Shaping an antibody against a CRM domain-containing protein

The starting design is an antibody Fv whose heavy-chain and light-chain loops lie across a helix and neighbouring strands of its target, a CRM domain-containing protein from Thermoprotei.

Target: MSSEKEFRRKLERRDVNRIMSTEKAVIRIGVKGLTEGLLNEIKRQLNARGVIKIRVLKSVREKITEEDLKEFLRKINARIISRRGYVYLVAKT

Starting design: VH: EVKLVESGGDLVKPGGSLKLSCAASGFTFSNYDMSWVRQTPDKRLEWVATISERGKYTYYPDSVKGRFTISRDNAKNTLYLQMSSLKSEDTAMYYCARFLEFGIPTLDYWGQGTTVTVSS VL: DIELTQSPSSLTVTAGEKVTMSCKSSQSFDGGDYPGQQITWYQQKPGQPPKLLIYWASNRASGVPDRFTGSGSGRDFTLTISSVQAEDLAVYYCQNNRNDTFTFGAGTKLELK

A model of the two together, with the target as the first chain:
Amino acid sequence: MSSEKEFRRKLERRDVNRIMSTEKAVIRIGVKGLTEGLLNEIKRQLNARGVIKIRVLKSVREKITEEDLKEFLRKINARIISRRGYVYLVAKT
Amino acid sequence: EVKLVESGGDLVKPGGSLKLSCAASGFTFSNYDMSWVRQTPDKRLEWVATISERGKYTYYPDSVKGRFTISRDNAKNTLYLQMSSLKSEDTAMYYCARFLEFGIPTLDYWGQGTTVTVSS
Amino acid sequence: DIELTQSPSSLTVTAGEKVTMSCKSSQSFDGGDYPGQQITWYQQKPGQPPKLLIYWASNRASGVPDRFTGSGSGRDFTLTISSVQAEDLAVYYCQNNRNDTFTFGAGTKLELK
């Protein structure tokens, strides 16, 4: 079984909690904001991993709301499936 | 205990207008995306509108876009649906429904519904 | 838009029997078994609003008996009731919500003999 197949396994609530507490964010959103380049990178990471962790950095937290992030991800058929503070678990729909 | 109560359904003529309300209680309303879903007389379910938790983003299917407006007043814990240019195909039971908080776009609580009838 | 085709349109069974119903999507969902999979099952008993039954294709909502099992991936999803009970008399709907749009199947009506 390849590592890609293991990574794409269905997530349970326990797995979501573990990922949110232990793994590092694959994508960090900083001062450049919600750019087309960032969207393309998120799409590439989701295609490779199925589910990814995204962190909104302190410098932009008041500028980039959860609503804005949800709308941004909608453009590539992706969705937030868990949140802890300003760290988001994101999956393809 | 989560509770959603719709009101404002009525009999209206084609071309008319109507505003539906949904009173929410038992949860922090401003944390949740909300939707209206309707059930037509043939029992089919049809999504009508979605609004984000603070109201910044709204979404509509083509069948109602430009005619219906979803809104919310988080201070009053109330969701609204303003309907205009009503057509006979808008006849349905209208449900207010709540999204799960993060995860599947899944409607975990539904109100009892309010009936809208559009008839000449 | 994603179309969901439910079959059969109705079932008549005896209490205690196993029931399986199908929901087929016009498009394949990437990742199949990932949490982003948007197939949800609802139960609607006569005179009641729909009630959440299964989300993420296979996760039971709180309070749903373990006789209800959701499964499937890609385009093909099933709801199984391992031993049908009288209170299971309802219409069962599948739902897809890709990109904040919802599409629903036409429903499968479960009746008891």

Nothing here has been assayed: a model predicts every structure and every change in binding. Numbering runs sequentially along each chain, without an antibody scheme.

The second heavy-chain loop grips target Glu67, Asp68 and Glu71 on the helix, while heavy-chain Asp33 and Glu53 form salt bridges with target Lys70. Heavy-chain Phe102 covers the target strand from Ile80 to Arg83, and light-chain Asn97 makes a backbone hydrogen bond with target Arg79. Each step modifies the template, the best design so far.

What happens with leucine in place of light-chain Gln37 and phenylalanine in place of light-chain Asp100?

Result: The design is predicted to bind more tightly and becomes the template. Where glutamine grazed target Lys92, leucine rests against target Leu11, a hydrophobic match. Phenylalanine, like aspartate, lies against target Arg74. Either replacement could be responsible.

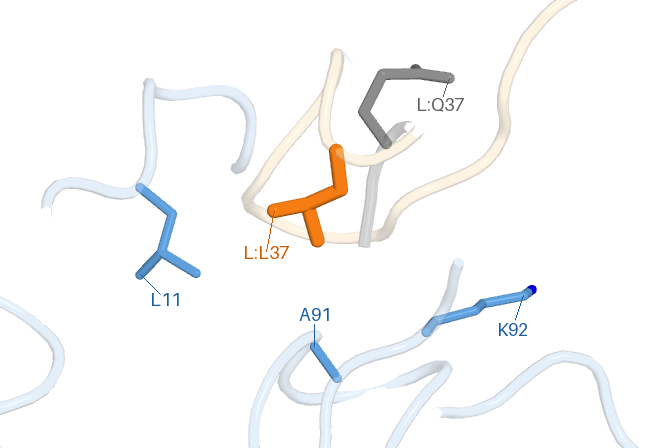
Leucine (orange) in place of light-chain Gln37 (gray), with target Leu11, Ala91 and Lys92 (blue). Throughout, dashed lines are the polar contacts of just the one model drawn; the discussion ignores those that don't recur across predictions.

How does glutamine fare in place of light-chain Asn99?

Result: Predicted binding is about the same, so the template stays. The longer amide exchanges a hydrogen bond to target Asn77 for contact with target Arg74, apparently an even trade.

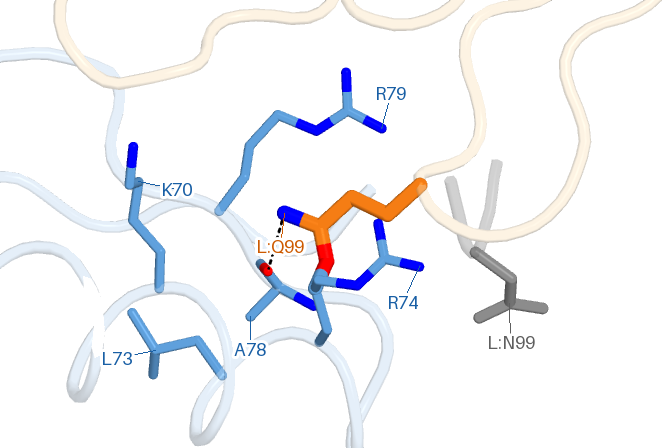
Glutamine in place of light-chain Asn99, with target Arg74 and Arg79.

What about asparagine in place of heavy-chain Glu53, with glutamate and phenylalanine in place of light-chain Gly31 and Trp56?

Result: This is a far poorer predicted binder, with no reliable placement. Heavy-chain Glu53 paired with target Lys70, and the tryptophan covered target Leu11, Val16 and Ile81; the glycine had no lasting contact. Lost charge pairing or hydrophobic cover may matter.

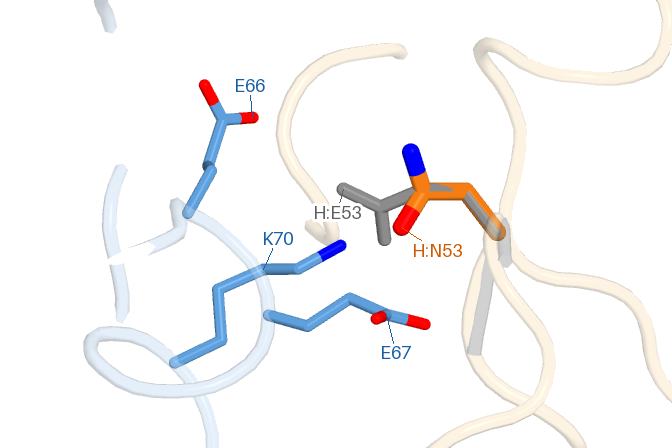
Asparagine in place of heavy-chain Glu53, overlaid on the template pose near target Glu67 and Lys70.

Does leucine in place of heavy-chain Phe99 change anything?

Result: It is predicted to boost binding and is kept. Neither side chain steadily touches the target, so the effect is probably indirect. The antibody shifts, and light-chain Asn97, Arg98 and Phe100 gain contacts with target Arg79, Thr93 and Ala78, respectively.

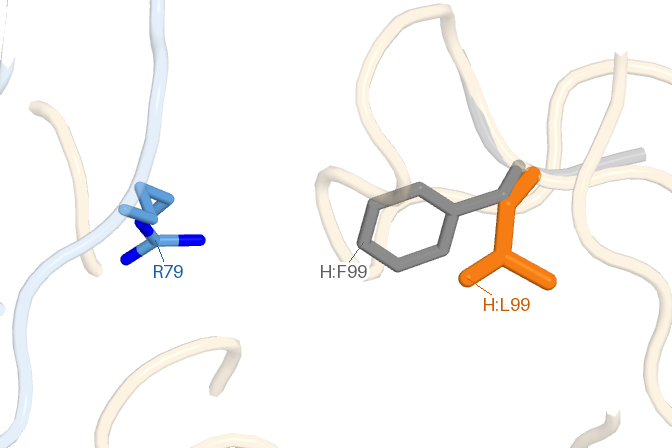
Leucine in place of heavy-chain Phe99, with target Arg79.

What follows from alanine and tryptophan in place of heavy-chain Gly55 and Tyr57?

Result: The variant is predicted to bind more weakly. Alanine loses glycine's backbone hydrogen bond to target Glu67. Tryptophan bonds to that glutamate's backbone but gives up tyrosine's packing and hydrogen bond with target Asp68. Both larger residues may fit this loop less well.

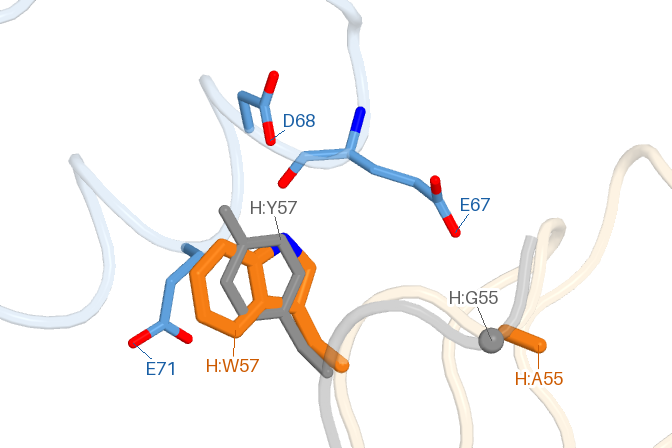
Alanine and tryptophan in place of heavy-chain Gly55 and Tyr57, with target Glu67, Asp68 and Glu71.

How about phenylalanine in place of heavy-chain Tyr57, with tyrosine and glutamine in place of light-chain Gly36 and Leu37?

Result: Binding is far less likely, by the model, and no clear pose emerges. Phenylalanine lacks tyrosine's hydroxyl for bonding to target Asp68, and the leucine had engaged target Leu11 and Arg79. The glycine had no steady contact, though bulk there could distort the loop.

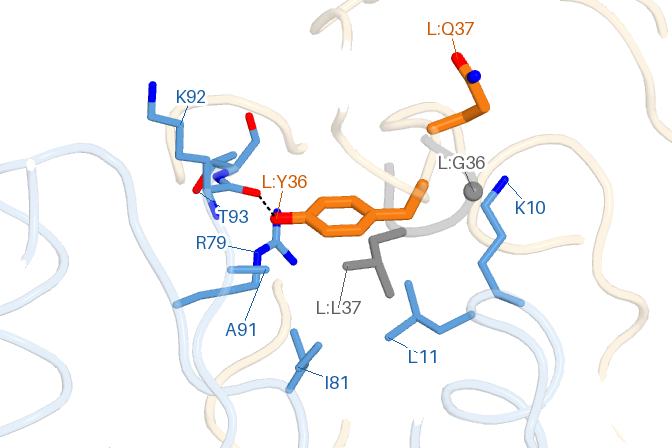
Tyrosine and glutamine in place of light-chain Gly36 and Leu37, with target Leu11 and Arg79.

And glycine and phenylalanine in place of heavy-chain Ser52 and Tyr57, with serine in place of light-chain Gly36?

Result: Predicted binding is much weaker, and the placement is uncertain. The heavy-chain replacements remove hydroxyls from residues that bonded to target Glu67 and Asp68, a plausible cause, although the noncontacting light-chain glycine changes again too.

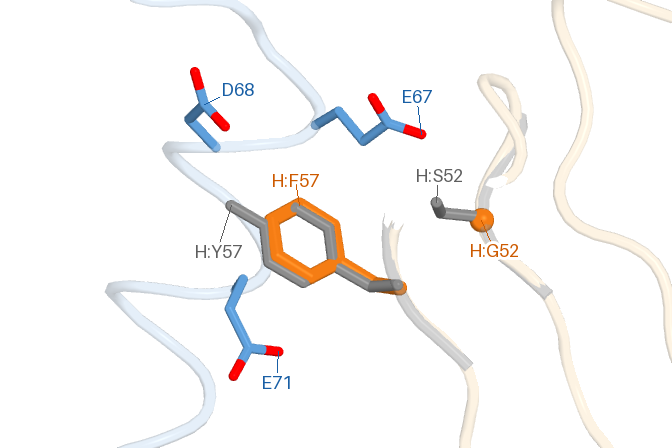
Glycine and phenylalanine in place of heavy-chain Ser52 and Tyr57, overlaid near target Glu67 and Asp68.

What does serine do in place of heavy-chain Glu53?

Result: It is predicted to diminish binding. The glutamate sat near like charges, target Glu66 and Glu67, but paired with target Lys70. Serine makes a backbone hydrogen bond to target Glu67, while the pose shifts and heavy-chain Gly55 and Lys56 lose theirs. The salt bridge seems worth the repulsion.

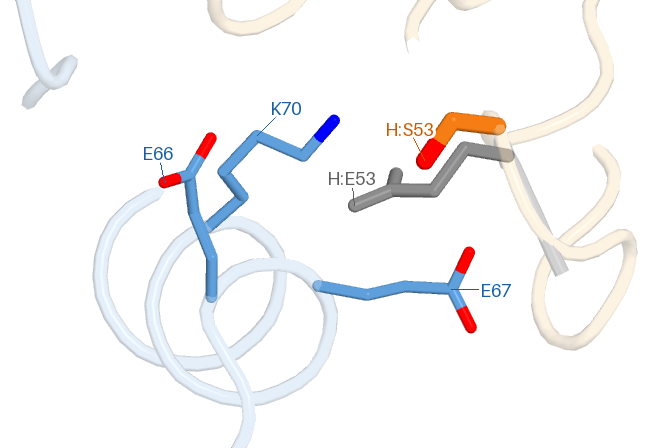
Serine in place of heavy-chain Glu53, with target Glu66, Glu67 and Lys70.

What of tryptophan alone in place of heavy-chain Tyr57?

Result: The design is a poorer predicted binder. Tryptophan still hydrogen-bonds to target Asp68 but no longer nestles against it, and light-chain contacts with target Leu11 and Ala78 disappear. Ring shape may matter alongside hydrogen bonding.

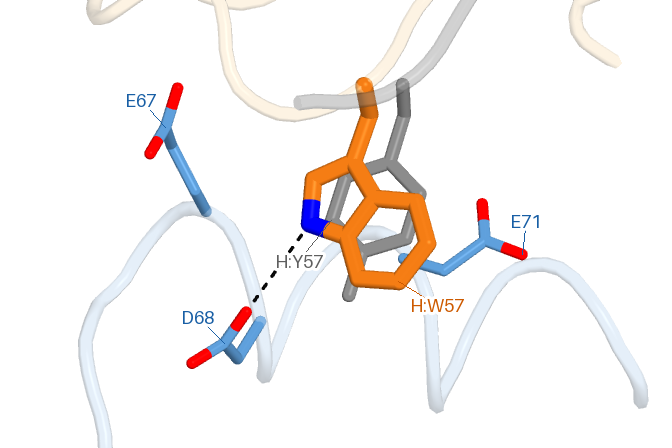
Tryptophan in place of heavy-chain Tyr57, with target Glu67, Asp68 and Glu71.

Where do histidine and aspartate in place of light-chain Asn99 and Phe100 lead?

Result: Predicted binding hardly changes, and the template stands. The pose shifts, and the ring's broad contact with target Arg74, Asn77, Ala78, Arg79 and Thr93 largely vanishes. Histidine may compensate, hydrogen-bonding to both arginines where asparagine only brushed the target.

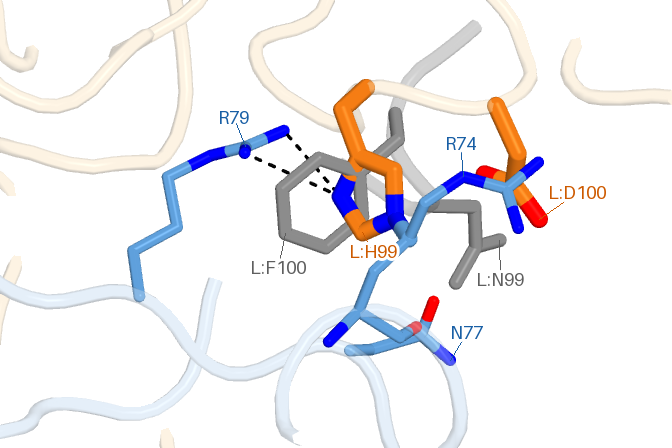
Histidine and aspartate in place of light-chain Asn99 and Phe100, with target Arg74, Asn77 and Arg79.

What comes of glutamate and tryptophan in place of light-chain Tyr34 and Asn97?

Result: The pair is predicted to diminish binding sharply, leaving no dependable pose. The tyrosine lay against target Lys10, Leu11, Gly50 and Val51, a partly hydrophobic patch that may resist a charge. Bulky tryptophan could also disturb the backbone bond to target Arg79.

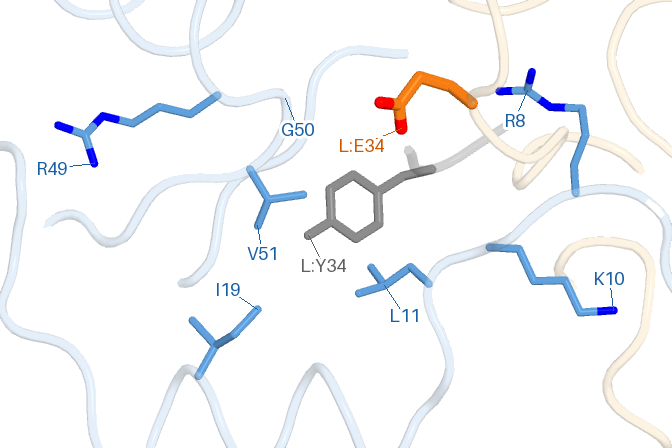
Glutamate in place of light-chain Tyr34, overlaid near target Lys10, Leu11 and Val51.

How do leucine and methionine fare in place of heavy-chain Gly103 and Pro105, with valine in place of light-chain Tyr34?

Result: The variant is predicted to bind far more weakly. Leucine, like glycine, only skims the target, and methionine retains proline's contact with target Arg79. Valine scarcely reaches target Leu11 and Val51. Lost aromatic cover or an altered heavy-chain loop could explain the drop.

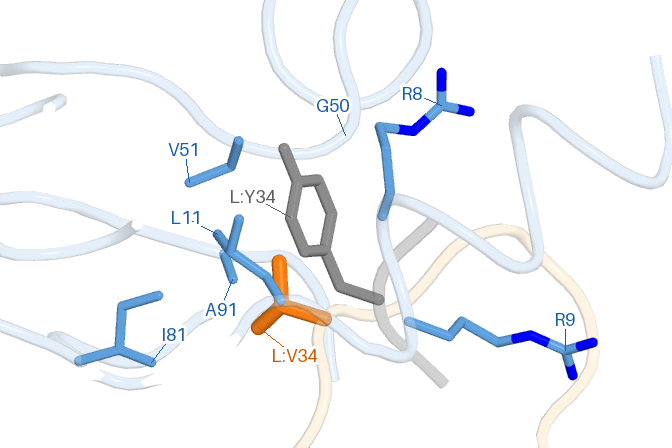
Valine in place of light-chain Tyr34, with target Leu11 and Val51.

What about lysine in place of heavy-chain Phe102 and leucine in place of light-chain Tyr34?

Result: By the model, this design is less likely to bind. Lysine abandons the ring's packing along target Ile80 to Arg83 and brings positive charge near that arginine, probably a repulsion. Of tyrosine's partners, leucine retains only target Leu11.

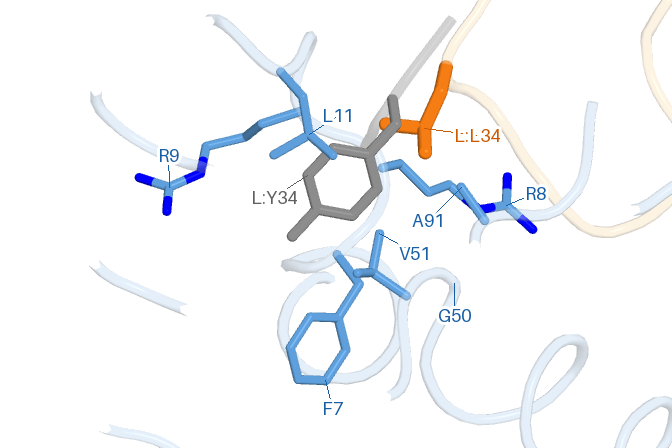
Leucine in place of light-chain Tyr34, with target Leu11, Gly50 and Val51.

What happens with isoleucine and glutamate in place of heavy-chain Arg54 and Tyr59?

Result: They yield a much poorer predicted binder whose pose is unresolved. The arginine engaged target Glu67, while the tyrosine bonded to target Glu71 and leaned on target Arg74. The new glutamate would face an acidic residue, which may repel it.

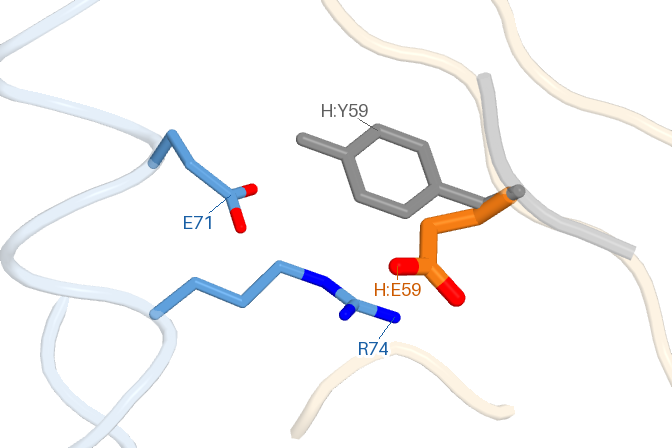
Glutamate in place of heavy-chain Tyr59, overlaid near target Glu71 and Arg74.

And proline in place of heavy-chain Phe102, with glutamine and serine in place of light-chain Asn99 and Phe100?

Result: Predicted binding falls steeply, with no trustworthy placement. The asparagine made little contact, but the two rings together covered the target from Asn77 to Arg83. Their smaller substitutes probably cannot span that surface.

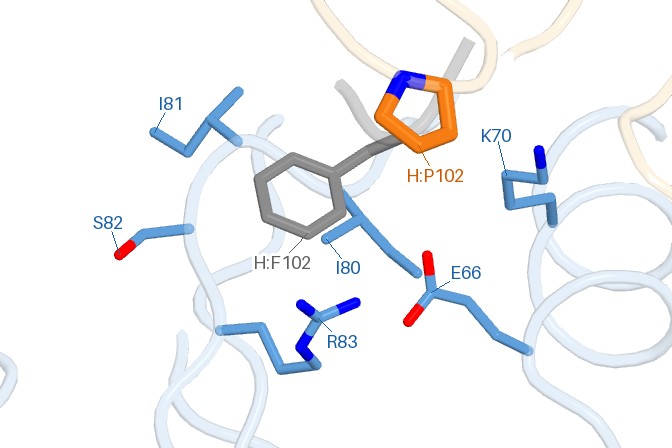
Proline in place of heavy-chain Phe102, overlaid near target Ile80, Ile81 and Arg83.

What follows from valine, aspartate and glutamine in place of light-chain Pro35, Gln38 and Asn99?

Result: The design is a better predicted binder and becomes the template. Aspartate trades contact with target Thr93 for a salt bridge to target Lys10; the other two positions still only graze the target. The pose shifts, pairing heavy-chain Glu101 with target Arg83 and moving light-chain Leu37 from target Leu11 to Arg79 and Thr93. Light-chain Tyr34 and Trp56 lose some packing. The new charge pairs may outweigh this, but no single replacement can take the credit.

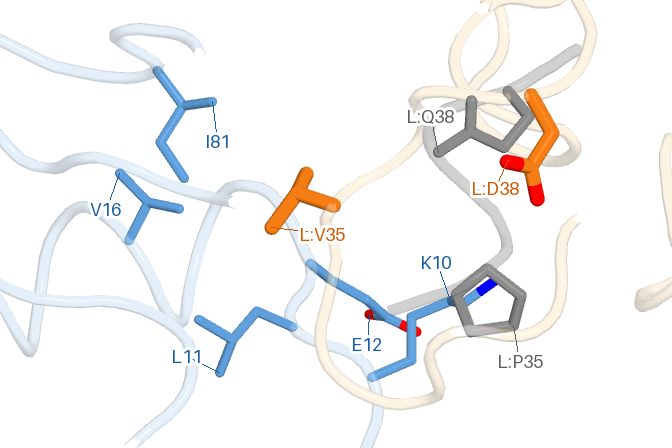
Valine and aspartate in place of light-chain Pro35 and Gln38, with target Lys10, Leu11 and Glu12.

How about serine in place of heavy-chain Gly103 and histidine in place of light-chain Asn97?

Result: Binding is predicted to be far weaker. Serine, like glycine, merely brushes target Lys70, while histidine loses the backbone bond to target Arg79. The antibody shifts and the bridge to target Lys10 breaks; both losses may contribute.

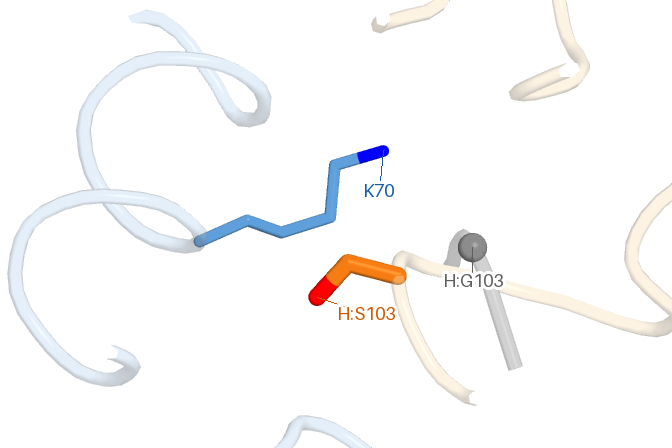
Serine in place of heavy-chain Gly103, with target Lys70.

What comes of aspartate in place of heavy-chain Pro105 and asparagine in place of light-chain Gly31?

Result: The model finds binding far less likely. Where proline rested on target Arg79, aspartate forms salt bridges with it and target Arg74, and asparagine adds a bond to the backbone of target Thr93. Yet the pose moves, displacing light-chain Leu37 and breaking the bridge to target Lys10, perhaps costing more than the new bonds supply.

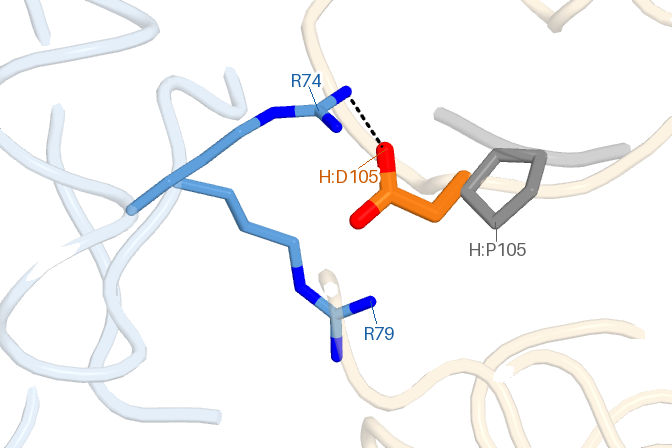
Aspartate in place of heavy-chain Pro105, with target Arg74 and Arg79.

The best design overall carries heavy-chain Leu99 and light-chain Val35, Leu37, Asp38, Gln99 and Phe100. It is a far better predicted binder than the start, with moderate confidence in its modelled interface.

Final design: VH: EVKLVESGGDLVKPGGSLKLSCAASGFTFSNYDMSWVRQTPDKRLEWVATISERGKYTYYPDSVKGRFTISRDNAKNTLYLQMSSLKSEDTAMYYCARLLEFGIPTLDYWGQGTTVTVSS VL: DIELTQSPSSLTVTAGEKVTMSCKSSQSFDGGDYVGLDITWYQQKPGQPPKLLIYWASNRASGVPDRFTGSGSGRDFTLTISSVQAEDLAVYYCQNNRQFTFTFGAGTKLELK

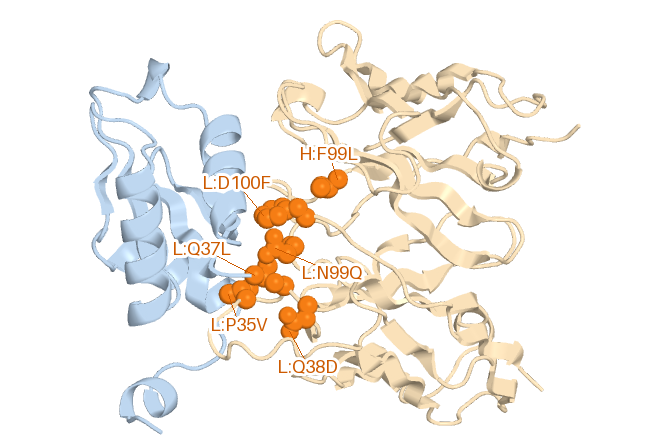
The final complex, target pale blue and antibody pale orange, with replaced side chains as orange spheres.

What does this target want? At its helix, the predictions favor heavy-chain Asp33 and Glu53 around target Lys70, and hydroxyl-bearing heavy-chain Ser52, Tyr57 and Tyr59 against target Glu67, Asp68 and Glu71. Along the target strand from Arg79 to Arg83, they favor nonpolar cover from heavy-chain Phe102 and Pro105 and light-chain Leu37, plus the backbone bond of light-chain Asn97. Light-chain Phe100 fits there too, though it appears replaceable when a neighbouring histidine supplies hydrogen bonds. Acidic light-chain Asp38 and heavy-chain Glu101 complement target Lys10 and Arg83.

The predictions disfavor removing the charge of heavy-chain Glu53 or enlarging heavy-chain Tyr57. Less certainly, since these replacements came in groups, they disfavor losing the rings of heavy-chain Phe102 or light-chain Tyr34, replacing loop glycines, and adding salt bridges at the expense of the existing fit.